# Nanobody mutations against a DUF4224 domain-containing protein

The target was a DUF4224 domain-containing protein from Pseudomonadota.

Target sequence: MFMTQQEVADLTGRSRASAQIRWLDDHRFGYVIGADGRPKVLRDVVLARLGASQQQKKEPRLRLTGS

Starting nanobody sequence: EVQLLESGGGEVQPGGSLRLSCAASGFTGPPNIMSWYRQAPGKQREWVSTIFLSGSIYYAESVKGRFTISRDNAKNTLYLQMSSLRAEDTAVYYCAARDSYGYEAYYSYYDFFPYWGQGTLVTVKP

Here is the predicted structure of the unmutated complex.
Amino acid sequence: MFMTQQEVADLTGRSRASAQIRWLDDHRFGYVIGADGRPKVLRDVVLARLGASQQQKKEPRLRLTGS
Amino acid sequence: EVQLLESGGGEVQPGGSLRLSCAASGFTGPPNIMSWYRQAPGKQREWVSTIFLSGSIYYAESVKGRFTISRDNAKNTLYLQMSSLRAEDTAVYYCAARDSYGYEAYYSYYDFFPYWGQGTLVTVKP
């Protein structure tokens, strides 16, 4: 299920499609471009990001060392 | 100086109700997205609910039908009305917010929410 256009505007804080796309790229969200040229974001992608935020502490670096 | 301050936590019997509040200060305007999270002892912090500035609302499946999120943009206050509370709802509840500027440094990438409160404890008695 894709987010509505208004939900994408709320997520990104942008109204223009090109600005939304730049925001989504910068924040590493997955999206596809619709026939209208606007980014389409699955609700599940956003929900997964919300869940990941609650599990991530304020870590300045990725956990690259397992040892 | 941005601050989020939760209140309204306490002890309640199963089936009871509580209303949590989160006062937001230091933002230049209403935050784009506000959320409630919770963390039970020994568990990871868990997403509960999110409200967008436009009024779109999302709930975790575990709280749907029992919790209602709302916001008062004039007072910059987020609410969580909890009802039909169960033992598994026992947790520290945290308020989180993302403002309209959205370009907070590294923390925008690794934490979707750059601003968090200190939490308010909700205990549902067995």

All structures and binding outcomes here were computational predictions, and none was measured.

## Trial 1: I33F

I33F, in the binder's CDR1, gave a predicted loss against the starting design. Phe33 lay against target Leu11 as Ile33 had, but the pose shifted, separating binder Ser54 from target Gln6 and binder Phe112 from target Leu11. In this background, making room for the ring may have cost packing elsewhere.

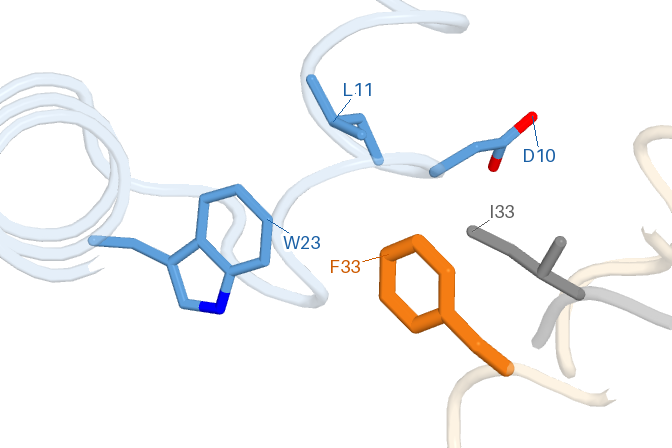
I33F near target Asp10, Leu11 and Trp23, with the old side chain in gray, the new one in orange and target residues in blue. In every panel, a dashed line is a polar contact in that particular model; only those that persist from model to model count as bonds in the text.

## Trial 2: F52Y/R98H

With F52Y/R98H, the nanobody was far less likely to bind, by the model. In CDR2, Phe52 had rested against target Met3, Asp10 and Leu11, while Arg98 in CDR3 had grazed target Trp23 and His27. The mutant could not be placed reliably. An added hydroxyl may have suited the partly hydrophobic patch poorly, but either mutation could have been responsible.

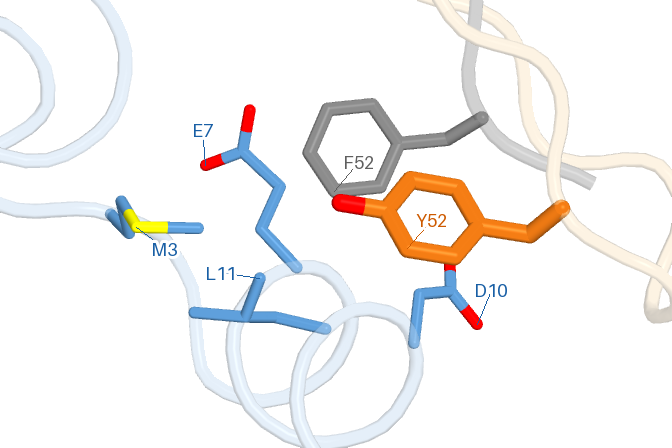
F52Y beside target Met3, Glu7, Asp10 and Leu11.

## Trial 3: T50Y

T50Y brought a large predicted loss. The binder's Thr50, in CDR2, had sat against target Leu50, and no dependable pose emerged with tyrosine. There was probably too little room for an aromatic ring against this target helix.

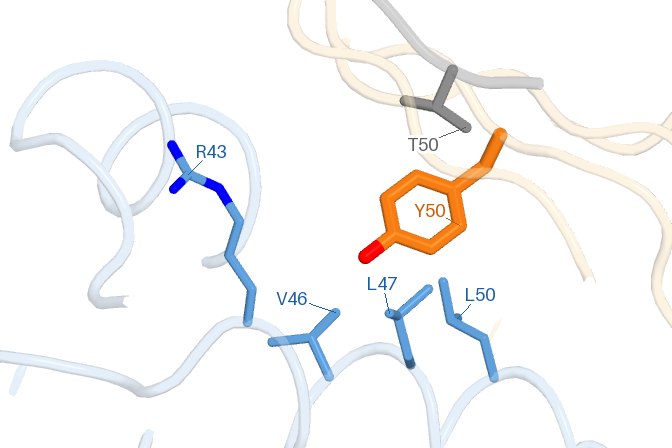
T50Y with target Arg43, Val46, Leu47 and Leu50.

## Trial 4: R98G

The predicted loss from R98G was large. Binder Arg98 had only brushed target Trp23 and His27, and the mutant's placement was uncertain, so the contacts did not explain the size of the effect. Glycine may have loosened the base of CDR3.

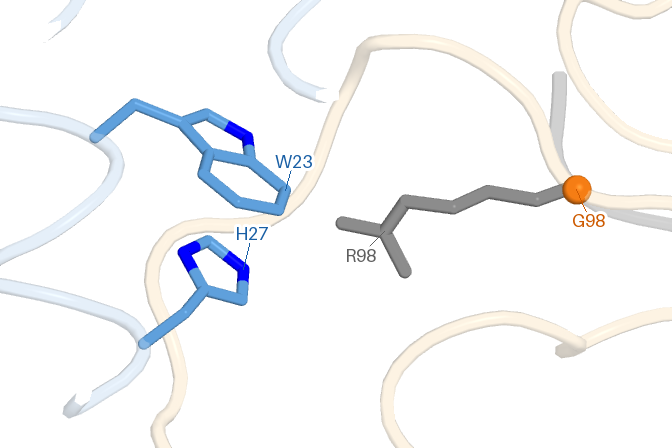
R98G near target Trp23 and His27.

## Trial 5: R98S/S108D

R98S/S108D left the design less likely to bind, by the model. In CDR3, Arg98 had lain at the edge of target Trp23 and His27, and Ser108 had lacked a consistent partner. Without a reliable pose or separate mutants, removing the arginine could not be distinguished from adding a negative charge.

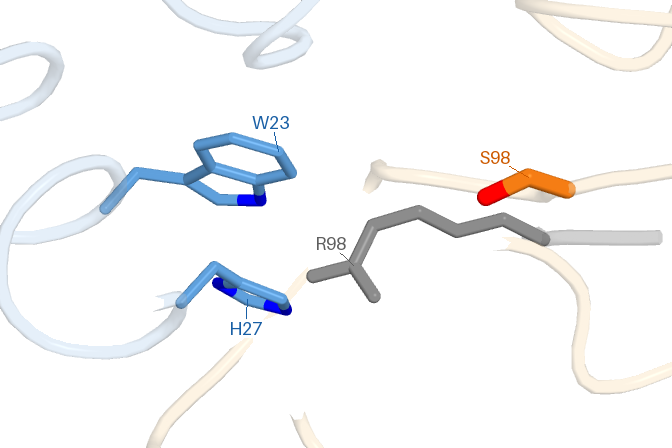
R98S alongside target Trp23 and His27.

## Trial 6: F52W/Y109F

A predicted loss followed F52W/Y109F. Binder Phe52 had covered target Met3, Asp10 and Leu11. In CDR3, Tyr109 had leaned on target His27 and Arg28 and hydrogen-bonded through its backbone to target Arg49. The mutant had no trustworthy pose. Tryptophan may have been too bulky, although the missing tyrosine hydroxyl could also have mattered.

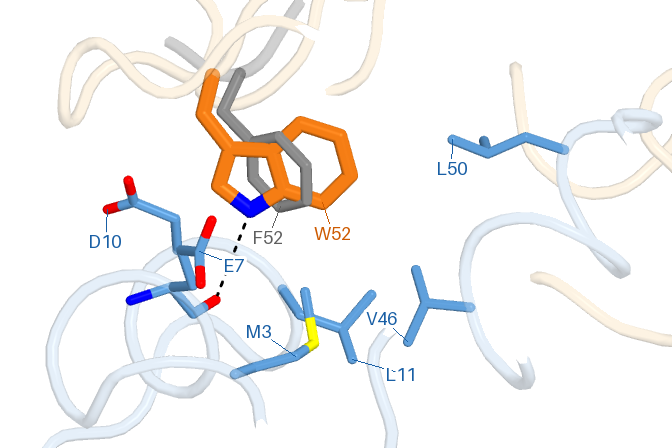
F52W among target Met3, Asp10, Leu11 and Leu50.

## Trial 7: S100P/F112L

S100P/F112L, both in CDR3, gave a predicted gain and became the running best. Ser100 had skimmed target Arg14, whereas Pro100 settled against target Gly13. Binder Leu112 kept the phenylalanine's contacts with target Phe29, Arg49 and Leu50 but gave up Leu11. The pose shifted, bringing binder Tyr37 against target Ser53 and binder Arg98 against target Trp23. A stiffer loop and a smaller hydrophobic side chain may have improved the fit, though neither mutation was tested alone.

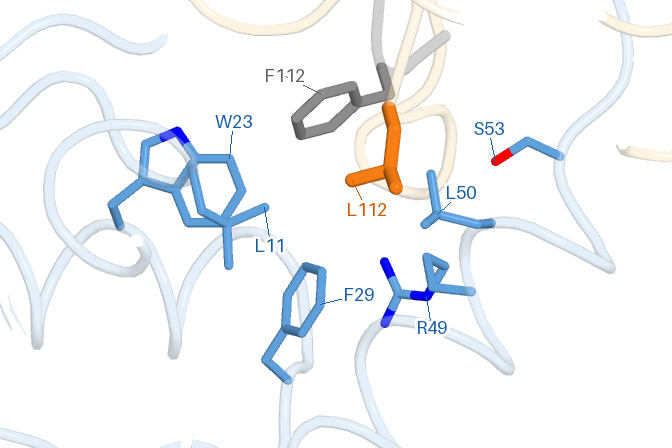
F112L among target Leu11, Phe29, Arg49 and Leu50.

## Trial 8: R98Y

Against the new running best, R98Y produced a predicted loss. Like Arg98, binder Tyr98 hydrogen-bonded to the backbone of target Leu11, but it packed against that leucine instead of target Trp23. The pose moved: binder Phe52 lost target Leu11, and binder Leu112 lost target Phe29 and Arg49. Arginine's long, flexible side chain seemed more compatible with the surrounding packing.

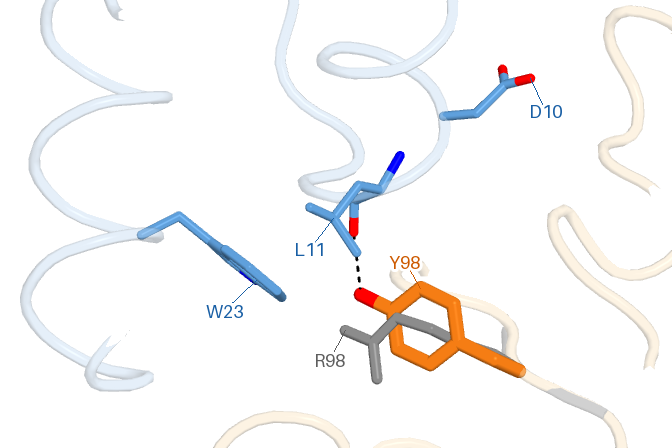
R98Y near target Asp10, Leu11 and Trp23, with the old binder superimposed on the new pose.

## Trial 9: A105G

A105G left predicted binding about the same and was not carried forward. Neither residue at this CDR3 position made lasting contact with the target, so the methyl group probably contributed little.

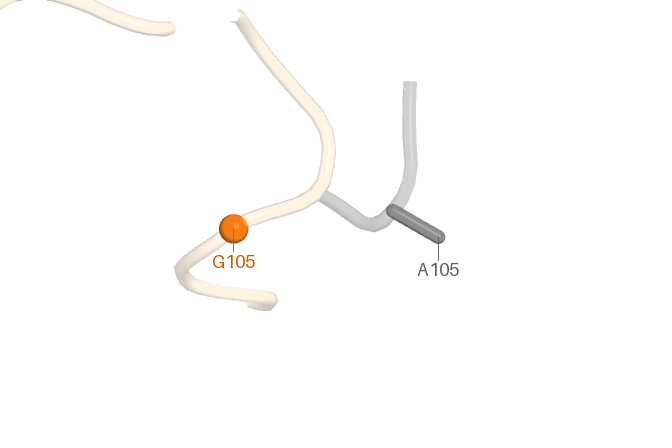
A105G, with the old binder superimposed on the new pose and no target residue near enough to draw.

## Trial 10: F52Y/Y103H

By the model, F52Y/Y103H made binding far less likely. Binder Phe52 had contacted target Met3, Glu7, Asp10 and Leu11, and Tyr103 in CDR3 had reached target Leu64. No convincing pose was found for the mutant. A second large loss involving F52Y cast suspicion on burying a hydroxyl there, but again the mutation was not isolated.

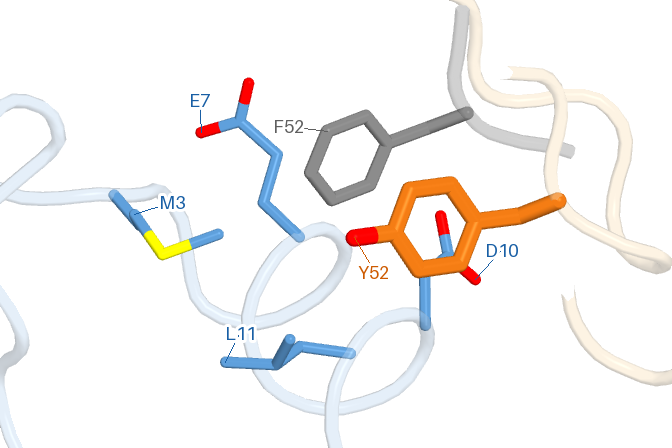
F52Y facing target Met3, Glu7, Asp10 and Leu11.

## Trial 11: I33F/Y109P

I33F/Y109P yielded a predicted gain, and both mutations joined the running best. Binder Tyr109 had by now been only loosely touching target Asp26, His27 and Arg49. Pro109 packed against target His27 and Arg28 and made a backbone hydrogen bond to Arg49, restoring contacts seen in the starting design. Binder Phe33 kept target Leu11, while both it and neighbouring Asn32 lacked the earlier packing against target Asp10.

Proline may have held CDR3 in a suitable shape. However, I33F had lost on its own in a different background, so the credit here could not be divided.

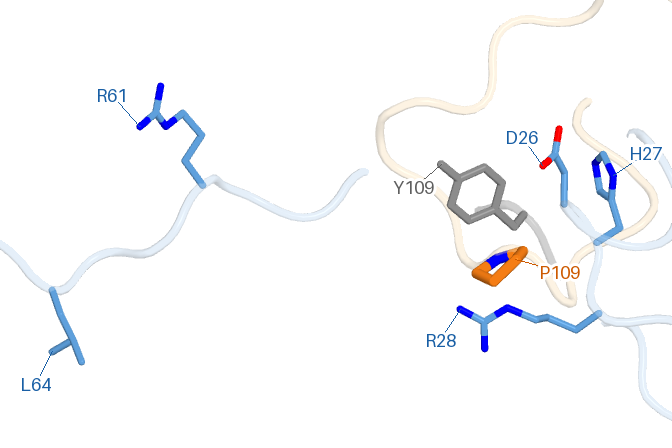
Y109P beside target Asp26, His27 and Arg28.

## Trial 12: Y58R

Y58R, in CDR2, caused a large predicted loss. Tyr58 had lain across target Arg43 and Leu47. Binder Arg58 kept the leucine contact and formed a salt bridge with target Glu7, but its positive charge sat close to target Arg43. Binder Phe52 also lost its packing with target Leu11, as did binder Ser56 with target Glu7. Repulsion and disturbed packing apparently outweighed the salt bridge.

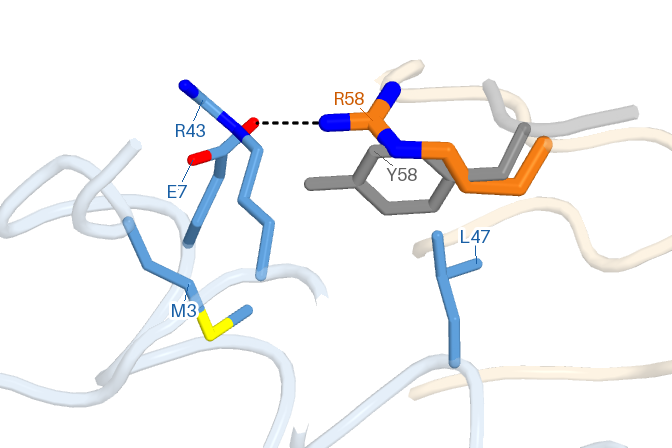
Y58R with target Glu7, Arg43 and Leu47.

## Trial 13: F52H

The F52H mutant was far less likely to bind, by the model. Binder Phe52 had packed against target Met3, Asp10 and Leu11, and histidine left the pose unresolved. This single mutation suggested that the patch favored a nonpolar ring over a smaller, polar one, in keeping with the paired losses involving tyrosine and tryptophan, which also carry polar groups.

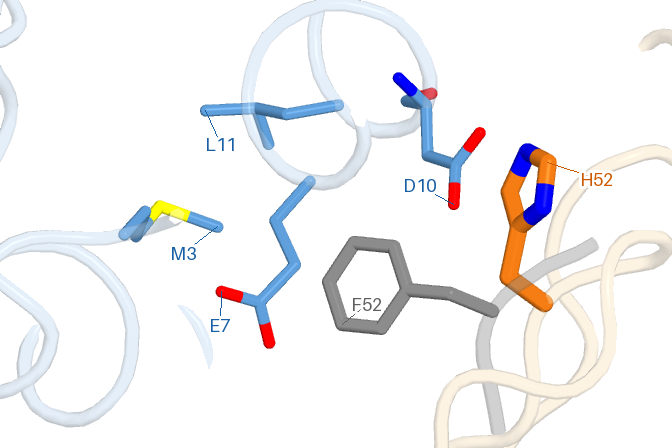
F52H next to target Met3, Glu7, Asp10 and Leu11.

## Trial 14: S54I

S54I led to a large predicted loss. In CDR2, Ser54 had touched target Gln6 and hydrogen-bonded to target Asp10 through both backbone and side chain. Ile54 merely rested against that aspartate. Replacing the carboxylate's hydrogen-bond partner with a branched hydrocarbon was the likely cost.

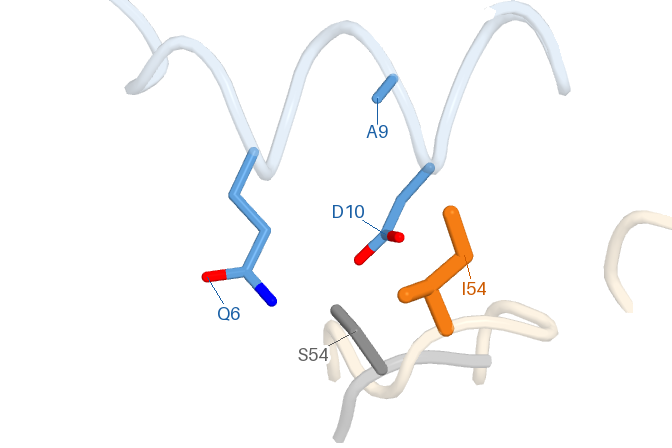
S54I near target Gln6, Ala9 and Asp10.

## Trial 15: Y58L

Y58L made the design more likely to bind, by the model, and was carried into the running best. Binder Leu58 met target Arg43 and Leu47 just as Tyr58 had, so the contacts alone did not explain the gain. A compact, uncharged side chain may have fitted better against the leucine and the arginine's hydrocarbon stem.

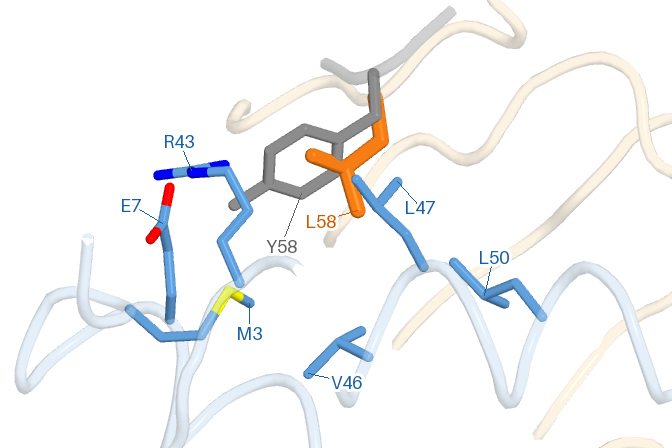
Y58L among target Glu7, Arg43, Val46 and Leu47.

## Trial 16: Y103I

Predicted binding was essentially unchanged by Y103I, and the running best stood. In this background, neither Tyr103 nor Ile103 in CDR3 engaged the target steadily, which fitted the neutral result.

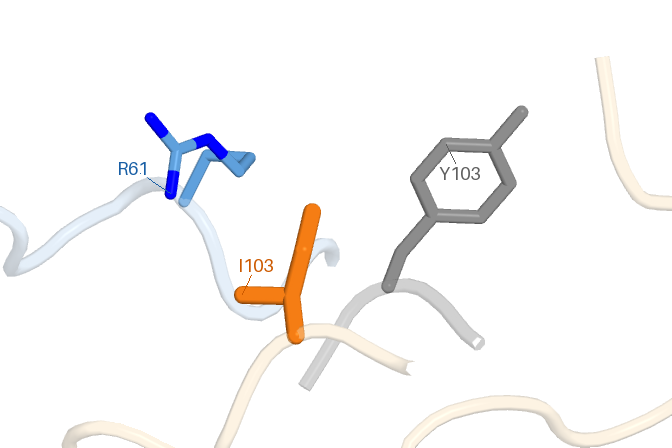
Y103I near target Arg61.

## Trial 17: L53F/S56L

L53F/S56L, both in CDR2, resulted in a predicted loss. Position 53 only grazed target Asp10 with either side chain. Binder Leu56 stayed against target Glu7 but lacked the hydrogen bond that Ser56 had made to it. That missing bond was a plausible cause, though the added ring could not be excluded.

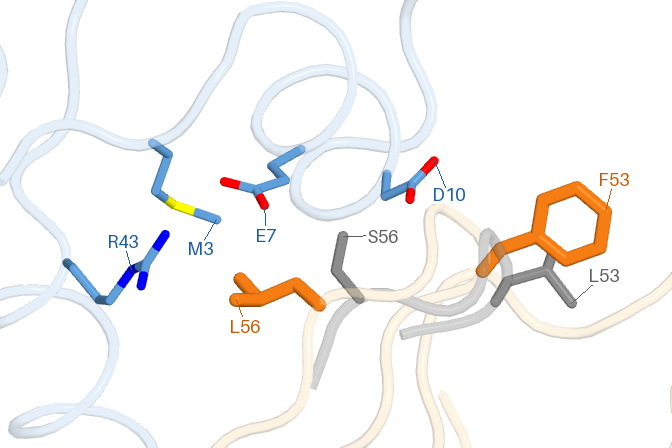
S56L and L53F with target Met3, Glu7, Asp10 and Arg43.

## Trial 18: N32T

After N32T, binding was less likely, by the model. In CDR1, Asn32 had hydrogen-bonded to the backbone of target Asp10 and Leu11 and touched Gly13. Thr32 bonded to and packed against only the aspartate, and binder Arg98 lost its packing with target His27. Threonine was probably too short to span the backbone as the amide had.

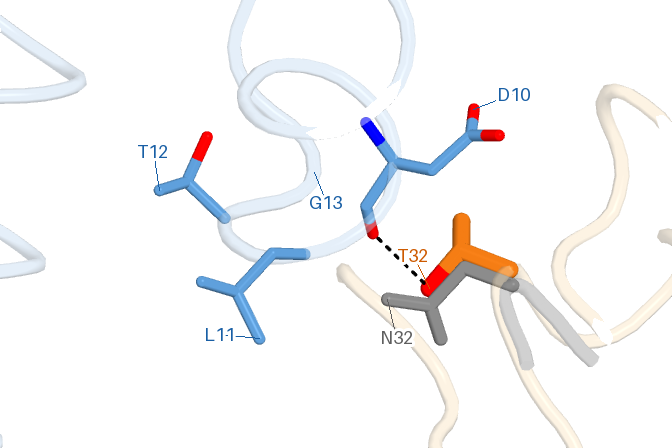
N32T beside target Asp10, Leu11, Thr12 and Gly13.

## Trial 19: E104G/L112I

E104G/L112I, both in CDR3, gave a predicted loss. Gly104 lacked the glutamate's faint contacts with target Trp23 and His27. Binder Ile112 retained target Phe29 but lost Arg49 and Leu50. Branching nearer the backbone may have spoiled that fit, or glycine may have made the loop too mobile.

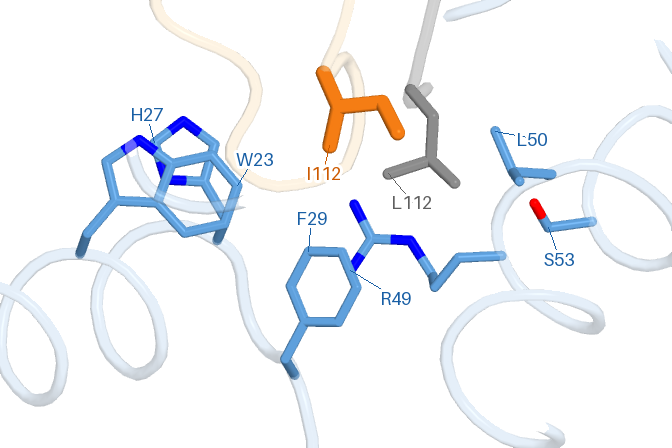
L112I among target Phe29, Arg49, Leu50 and Ser53.

## The overall best design

The best design came from trial 15 and carried I33F/Y58L/S100P/Y109P/F112L. It showed a large predicted gain over the start, with a confidently modelled interface.

Final sequence: EVQLLESGGGEVQPGGSLRLSCAASGFTGPPNFMSWYRQAPGKQREWVSTIFLSGSILYAESVKGRFTISRDNAKNTLYLQMSSLRAEDTAVYYCAARDPYGYEAYYSPYDLFPYWGQGTLVTVKP

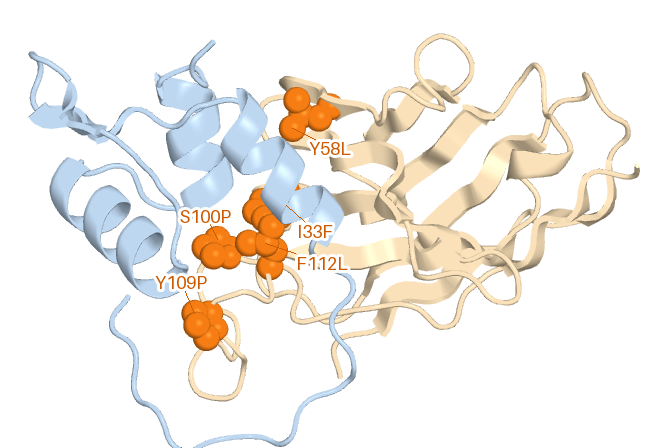
The whole final complex, with the target in pale blue, the binder in pale orange and side chains differing from the start as orange spheres.

## What this target wanted from a binder

Along target Glu7 to Gly13, the predictions favored small hydrogen-bonding side chains on the binder: Ser54 for target Asp10, Asn32 for the target backbone, and probably Ser56 for target Glu7. Beside them, binder Phe52 supplied a nonpolar ring for target Met3 and Leu11, with binder Phe33 also meeting that leucine.

Along target Arg43 to Leu50, they favored compact, uncharged side chains at binder Thr50, Leu58 and Leu112. Binder Tyr37, Trp47 and Phe113 added aromatic packing there but were never varied. In CDR3, the predictions favored keeping Arg98, which ended up hydrogen-bonded to target His27. They also favored designs with Pro100 and Pro109, each introduced alongside another mutation, while positions 103 and 105 tolerated the single substitutions tried.

The binder changes to avoid, by the model, were a polar ring at 52, a bulky ring at 50, positive charge at 58 beside target Arg43, replacement of Arg98, a shorter side chain at 32, and hydrophobic substitutes for the serines facing the target's acidic residues.